An aspartate, set in a short loop between two strands and flanked by an asparagine and an arginine, was the most distinctive residue of the site. It belonged to a bacterial helix-hairpin-helix motif-containing protein, and the binder was an antibody Fv. All structures and outcomes described here were predicted by computer, and none was tested experimentally.

Target sequence: MIAYQTAYLKAHYPAQFLAALLSCDVDNTDKVVKYINECKQMSIPVLPPDINESHHDFTVINDRIRFGLAAVKNVGGSAWIP

Starting antibody: VH: EVQLVQSGAEVKKPGASVKVSCKASGYIFTEYTIYWVRQAPGQGLEWIGEIFPLNSQTNFNEKFKSRATLTVDTSTSTAYLELSSLRSEDTAVYYCARGIPMDYWGQGTLVTVSS VL: DIQMTQSPSSLSASVGDRVTITCKASQNVDEYLAWFQQKPGKAPKGLIYSADRLQSGVPSRFSGSGSGTDFTLTISSLQPEDFATYYCQQSGGESLTFGQGTKVEIK

Predicted structure:
Amino acid sequence: MIAYQTAYLKAHYPAQFLAALLSCDVDNTDKVVKYINECKQMSIPVLPPDINESHHDFTVINDRIRFGLAAVKNVGGSAWIP
Amino acid sequence: EVQLVQSGAEVKKPGASVKVSCKASGYIFTEYTIYWVRQAPGQGLEWIGEIFPLNSQTNFNEKFKSRATLTVDTSTSTAYLELSSLRSEDTAVYYCARGIPMDYWGQGTLVTVSS
Amino acid sequence: DIQMTQSPSSLSASVGDRVTITCKASQNVDEYLAWFQQKPGKAPKGLIYSADRLQSGVPSRFSGSGSGTDFTLTISSLQPEDFATYYCQQSGGESLTFGQGTKVEIK
């Protein structure tokens, strides 16, 4: 049941699904990197952090995901920039 | 099979409002963002804004933010653009499109604003 | 907003020619760039997304390349049906912006 709901959300609402995963695992650098790479594979834009626009959590701007301020603190700015 | 069918051409006077509809079919309406783009005669494409039908989240081009309203009716799978305080420079073809990438487009709705 | 500048504004070419159109962004947009074709009186049609990924049903003579700020659309062998205006569009920012368009005329 949970695996079906997870697969359904990912297939049908991928940006919302990945933003939720990113926000839930914001303290886990390995998972954040994994999910950002999954966004790139799915062609979901990940917007850079912006002090004026970013929130604590990862947020969705329709089909795009903005990097959350909490992720910058926990994984460092360089984790977002290769 | 995916179709976006827009309402017919409109002629409006300056200061009026117009409401363009975009009826979607052939897919699950709540899963894709609807984008609104316009094109003035002889000009390029200009993004107006977008709306995600599941939660009605919107994002606007700042140029239109004070005059544009985006809504959806999920029971009819229809998106709406309302543009108020019309001016002659708002004369354009208005398009709806699905998703990024924008893979399906409506046929366009000509809105003419003239005295 | 991120400005998108296309070059050239227009061009004329013969059937069979290799045509190259460039698009420059004022800021980094990573790979989040799409190309559209528009024929007179018609809605735009998607060609390329994510800089180099071909949309379904688009002929393989169309290709895209680039990342960051510099992008290229290439038509390897121009066909009569390729007479159109071409637009790039970035989605790497919060706002979406289009290039001003490149009109391709067949000699």

Residues are numbered sequentially along each chain, with antibody residues marked heavy or light. Initially, the heavy chain met the target's Asn62, Asp63 and Arg64, along with His12 and Tyr13. The light chain lay across the target's Gln41 to Pro45 and reached Arg66.

## Mutant 1

Heavy E31S+Q57M was predicted to make the antibody a weaker binder than the starting design. Heavy Glu31 had hydrogen-bonded to the target's His12 and leaned on Tyr13, while heavy Gln57 had bonded to the backbone of Val60. Serine is shorter and methionine cannot donate a hydrogen bond, but the mutant could not be placed reliably, so the cause remained uncertain.

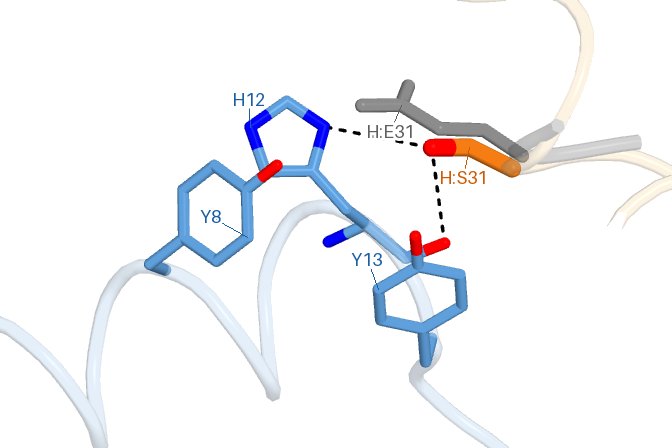
Heavy E31S, with the old side chain in gray, the new one in orange, and target Tyr8, His12 and Tyr13 in blue. Only one of the repeated predictions is pictured each time, with dashes for its possible hydrogen bonds; only those that persist from model to model count as bonds in the text.

## Mutant 2

For heavy F52N + light S91F, the binding outlook was likely positive. Heavy Phe52 had rested against the target's Tyr13 and Gln16, whereas asparagine only grazed Gln16 and Asn62. Light Phe91 settled against Pro45, which serine had scarcely reached, and light Tyr32 gained contact with Ser43. Better nonpolar packing around the proline may have outweighed the lost ring. This mutant became the current lead.

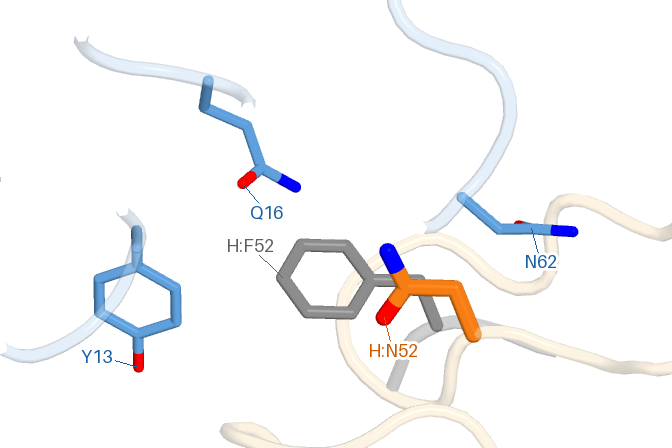
Heavy F52N beside target Tyr13, Gln16 and Asn62.

## Mutant 3

Predicted affinity for heavy T33A+I100V + light L96T fell sharply, and no dependable binding arrangement emerged. Heavy Thr33 had touched the target's Asn62 and hydrogen-bonded to Asp63, against which heavy Ile100 also lay. Light Leu96 had only brushed Arg64. Removing a hydroxyl and trimming a neighboring side chain plausibly left the aspartate poorly supported.

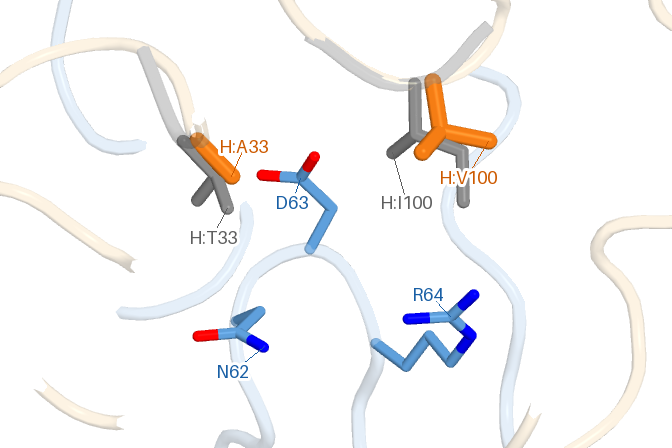
Heavy T33A+I100V near target Asn62, Asp63 and Arg64.

## Mutant 4

In the computational screen, heavy T33N + light E31D+G92F was predicted to weaken binding greatly. Asparagine can donate hydrogen bonds, but perhaps not with the geometry heavy Thr33 offered the target's Asp63. Light Glu31 had been just within reach of Lys40, and light Gly92 of Pro45 and Leu47, where a ring might crowd the interface. The mutant's position was too uncertain to distinguish these possibilities.

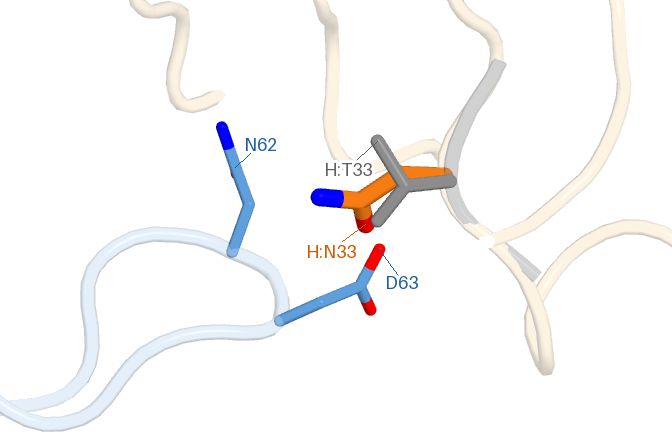
Heavy T33N, overlaid on the earlier design's pose, with target Asn62 and Asp63.

## Mutant 5

Heavy Q57F + light N28V+Y32I was predicted to be inferior to the current lead in binding the target. Heavy Phe57 kept a backbone hydrogen bond to the target's Asn62 but lost glutamine's Val60 bond and its packing on Ile61 and Asn62. Light Ile32 gave up both tyrosine's packing and its hydrogen bond at Ile44. Light Val28 merely skimmed Pro82, and a new salt bridge from light Asp30 to Lys40 apparently could not compensate.

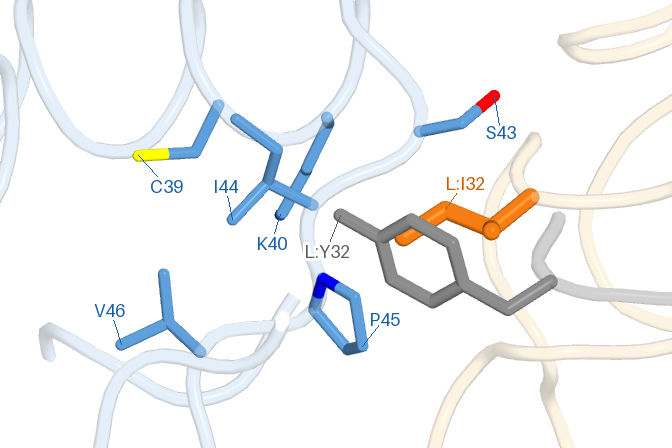
Light Y32I beside target Lys40, Ser43, Ile44 and Pro45.

## Mutant 6

The binding outlook for heavy T33R + light E94D was likely negative. Arginine might seem a natural partner for the target's Asp63, but it is far bulkier than the threonine that had bonded there. Light Glu94 had formed a salt bridge with Arg66, and aspartate kept the charge with less reach. No trustworthy complex was obtained to show which change mattered.

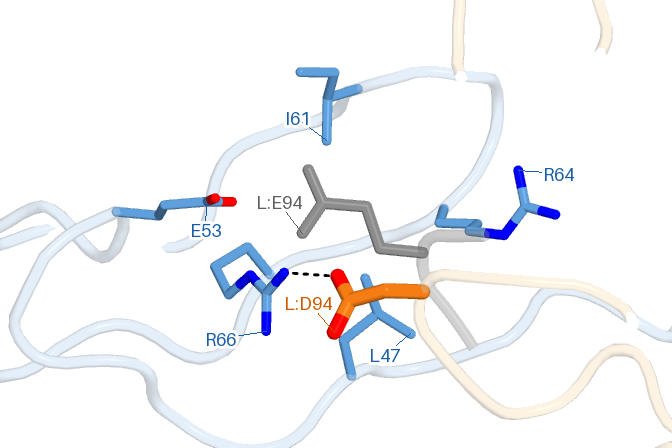
Light E94D near target Ile61, Arg64 and Arg66.

## Mutant 7

Predicted affinity for heavy T30D + light E94R stayed about the same, and the current lead was retained. Heavy Asp30 bonded to and lay against the target's Tyr13, which threonine had hardly touched in the lead. Light Arg94 lost the Arg66 salt bridge but preserved the backbone hydrogen bond to Arg64. Either gain and loss cancelled, or the bridge had contributed little.

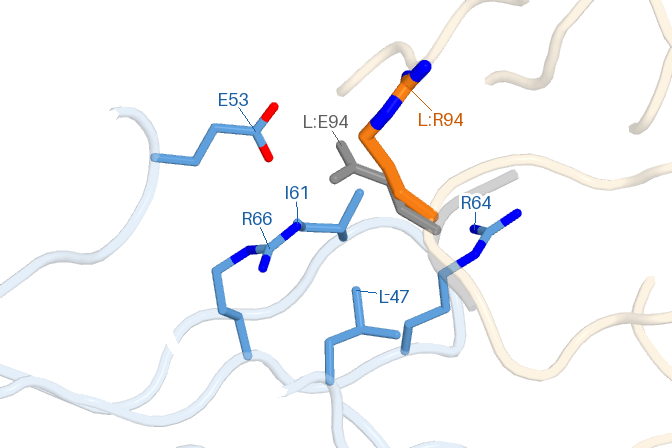
Light E94R near target Glu53, Arg64 and Arg66.

## Mutant 8

Heavy E31F+T33R + light F91L was predicted to weaken binding substantially, and its placement was unresolved. Heavy Phe31 could not reproduce glutamate's hydrogen bond to the target's His12, and light Leu91 replaced the ring that had met Pro45. Heavy Thr33, the partner of Asp63, had now been replaced in four unfavorable mutants, which cast suspicion on its loss.

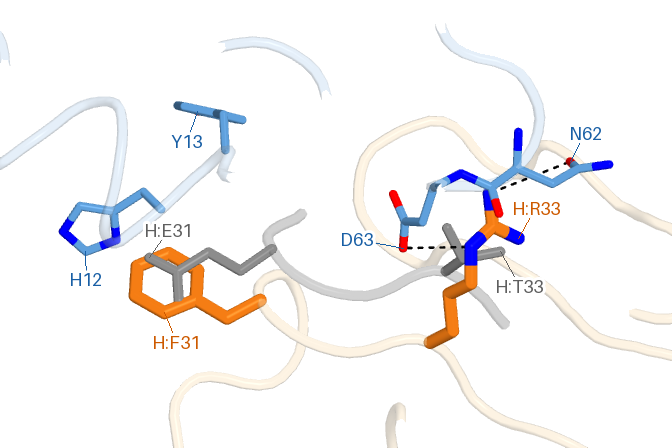
Heavy E31F+T33R with target His12, Tyr13, Asn62 and Asp63.

## Mutant 9

Heavy E31S + light Y32F+E94L was expected to bind better than the current lead, and it was carried forward. Light Leu94 exchanged the Arg66 salt bridge for nonpolar contact with the target's Leu47 and Ile61, keeping the backbone bond to Arg64. Light Phe32 lost its hydrogen bond but still covered Lys40, Ser43, Ile44 and Pro45, suggesting that the ring mattered more than the hydroxyl.

Heavy Ser31 touched His12 without bonding to it, while heavy Ile28 gained contact with His12 and heavy Leu54 with Gln16. Added packing may have repaid the lost polar contacts.

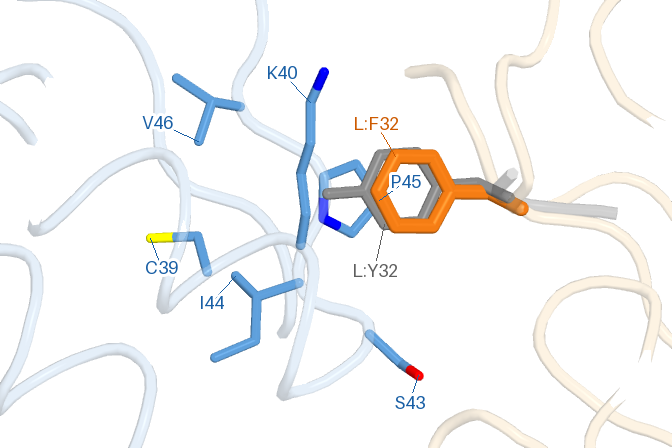
Light Y32F against target Lys40, Ser43, Ile44 and Pro45.

## Mutant 10

For heavy E50H+L54H + light F91K, the binding outlook was likely strongly negative, with no credible docking. Heavy Glu50 had hydrogen-bonded to the target's Asn62 and formed a salt bridge with Arg64, which histidine could not supply. The other substitutions put polar groups where heavy Leu54 had met Tyr13 and Gln16, and where light Phe91 had by then rested on Ser43.

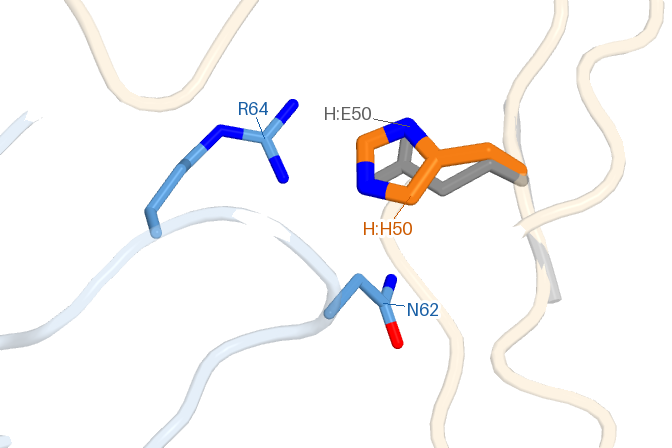
Heavy E50H, superimposed on the earlier design's pose, with target Asn62 and Arg64.

## Mutant 11

Predicted affinity for heavy E50D+N59D dropped steeply, and the complex was poorly defined. Aspartate preserved the charge of heavy Glu50 but may have been too short to engage the target's Asn62 and Arg64 together. Heavy Asn59 had only grazed those residues, and a second acid there could also have been repelled by nearby carboxylates.

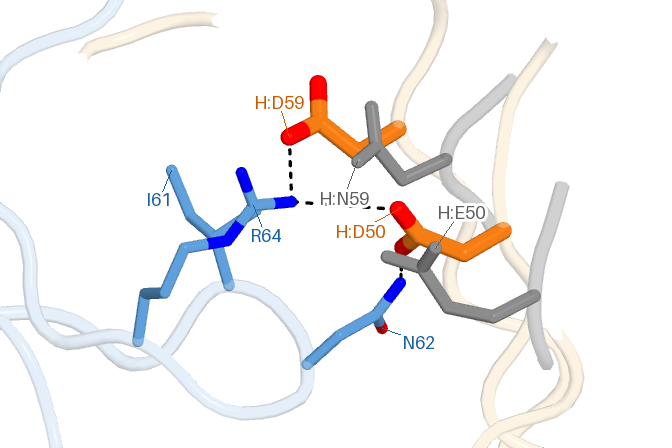
Heavy E50D+N59D near target Ile61, Asn62 and Arg64.

## Mutant 12

Heavy Q57M+P101L was predicted to strengthen binding and became the current lead. Heavy Met57 surrendered glutamine's bonds to the target's Val60 and Asn62 but stayed against Ile61 and Asn62. Heavy Leu101 just reached Ser43, where proline had made no lasting contact. Heavy Ile100 now met Pro45 and light Asp30 met Pro82, perhaps reflecting a loop adjustment.

Both substitutions of mutant 1 had now appeared in improved designs, so their effects seemed to depend on the surrounding sequence.

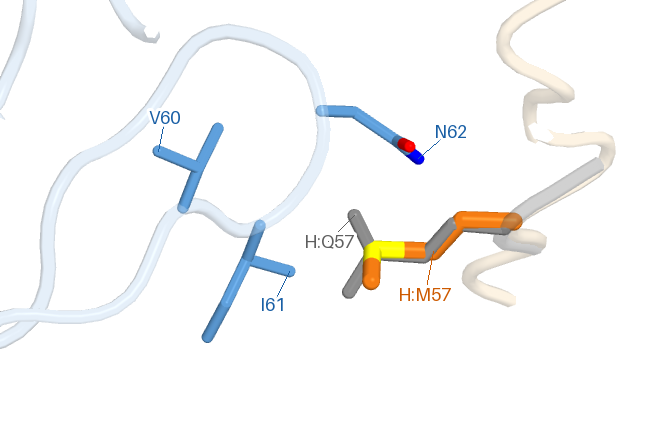
Heavy Q57M beside target Val60, Ile61 and Asn62.

## Mutant 13

Heavy E50L + light E31V was predicted to bind far less well than the current lead. Leucine offered neither charge for the target's Arg64 nor a hydrogen bond for Asn62, and valine replaced the light-chain glutamate lying against Lys40. Although no reliable structure resulted, the outcome fitted the other replacements of heavy Glu50, suggesting that both length and charge counted.

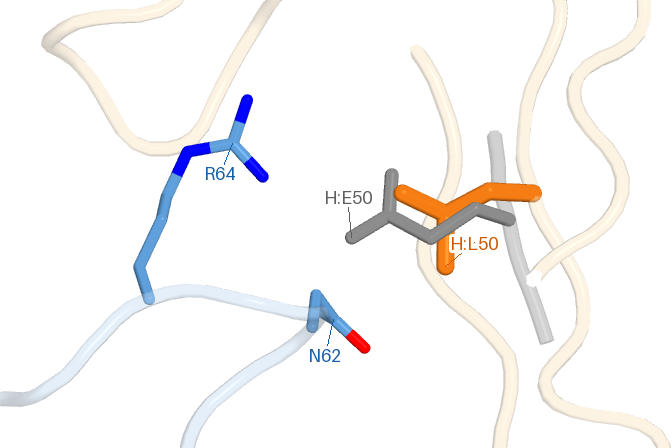
Heavy E50L facing target Asn62 and Arg64.

## Mutant 14

The binding outlook for light R53N+L94F was likely much poorer. Light Arg53 had bonded to the backbone of the target's Lys40 and Gln41, whereas the shorter asparagine made no steady contact. Light Phe94 kept the backbone bond to Arg64 but lost leucine's packing on Leu47 and Ile61, so greater bulk did not give a better fit. Heavy Leu54 also lost contact with Gln16.

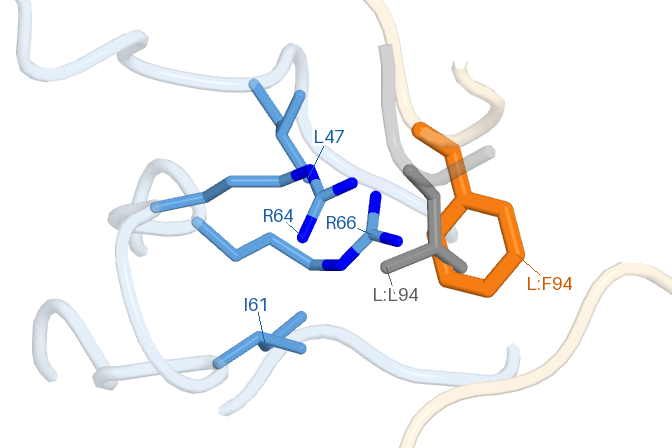
Light L94F near target Leu47, Ile61 and Arg64.

## Mutant 15

Predicted affinity for heavy Y35K+I100K was essentially unchanged, and the pair was not adopted. Heavy Lys35 replaced tyrosine's hydrogen bond to the target's Asp63 with a salt bridge, but sat near the like-charged Arg64. Heavy Lys100 kept contact with Asp63 and traded Pro45 for Ser43 and Ile44, while heavy Glu50 came close to Asp63. Repulsion may have offset the new attraction.

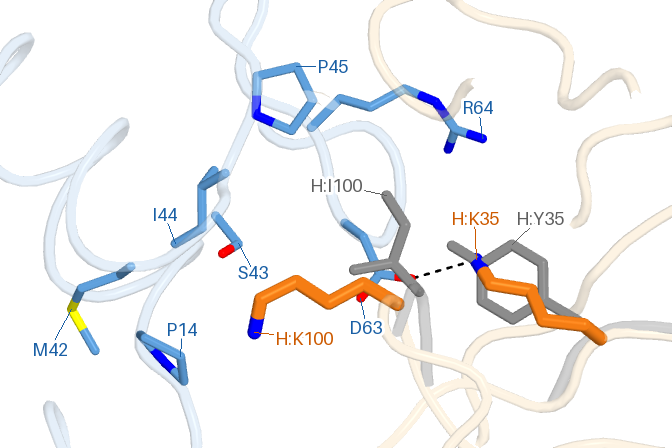
Heavy Y35K+I100K with target Ser43, Ile44, Asp63 and Arg64.

## What the predictions favored

The best design was mutant 12, which combined heavy E31S+F52N+Q57M+P101L with light Y32F+S91F+E94L. It was predicted to bind far better than the starting antibody, with moderate confidence in the modelled interface.

Final antibody: VH: EVQLVQSGAEVKKPGASVKVSCKASGYIFTSYTIYWVRQAPGQGLEWIGEINPLNSMTNFNEKFKSRATLTVDTSTSTAYLELSSLRSEDTAVYYCARGILMDYWGQGTLVTVSS VL: DIQMTQSPSSLSASVGDRVTITCKASQNVDEFLAWFQQKPGKAPKGLIYSADRLQSGVPSRFSGSGSGTDFTLTISSLQPEDFATYYCQQFGGLSLTFGQGTKVEIK

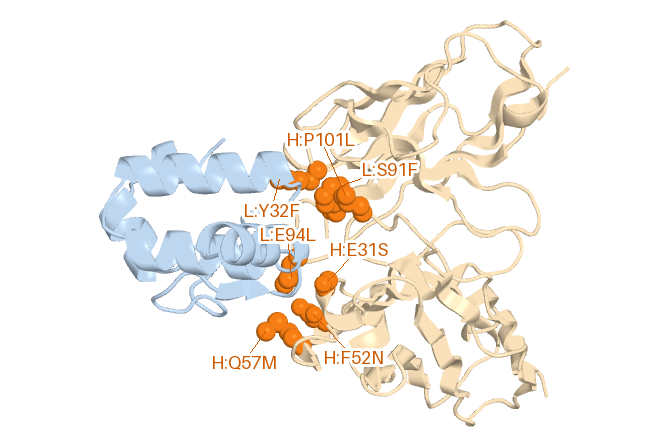
The final complex, with the target in pale blue, the antibody in pale orange, and side chains differing from the start as orange spheres.

Because substitutions always came in groups, each position's role remained an inference. The predictions favored a precise polar center around the target's Asn62, Asp63 and Arg64: a small hydroxyl-bearing residue at heavy 33, a full-length glutamate at heavy 50, and a hydrogen-bond donor at heavy 35.

Around that center, they favored well-fitted nonpolar groups: aromatic rings at light 32 and 91 along the target's Ser43 to Pro45, leucine at light 94 against Leu47 and Ile61, and methionine at heavy 57 over Ile61. Heavy Leu54 covered Tyr13 and Gln16, while light Arg53 supplied a long donor for the Lys40 and Gln41 backbone. The Arg66 salt bridge and the His12 hydrogen bond appeared dispensable.

The changes to avoid, on these predictions, were replacing heavy Thr33 or Glu50, even conservatively, removing the rings at light 32 and 91, and shortening light Arg53 while enlarging light Leu94.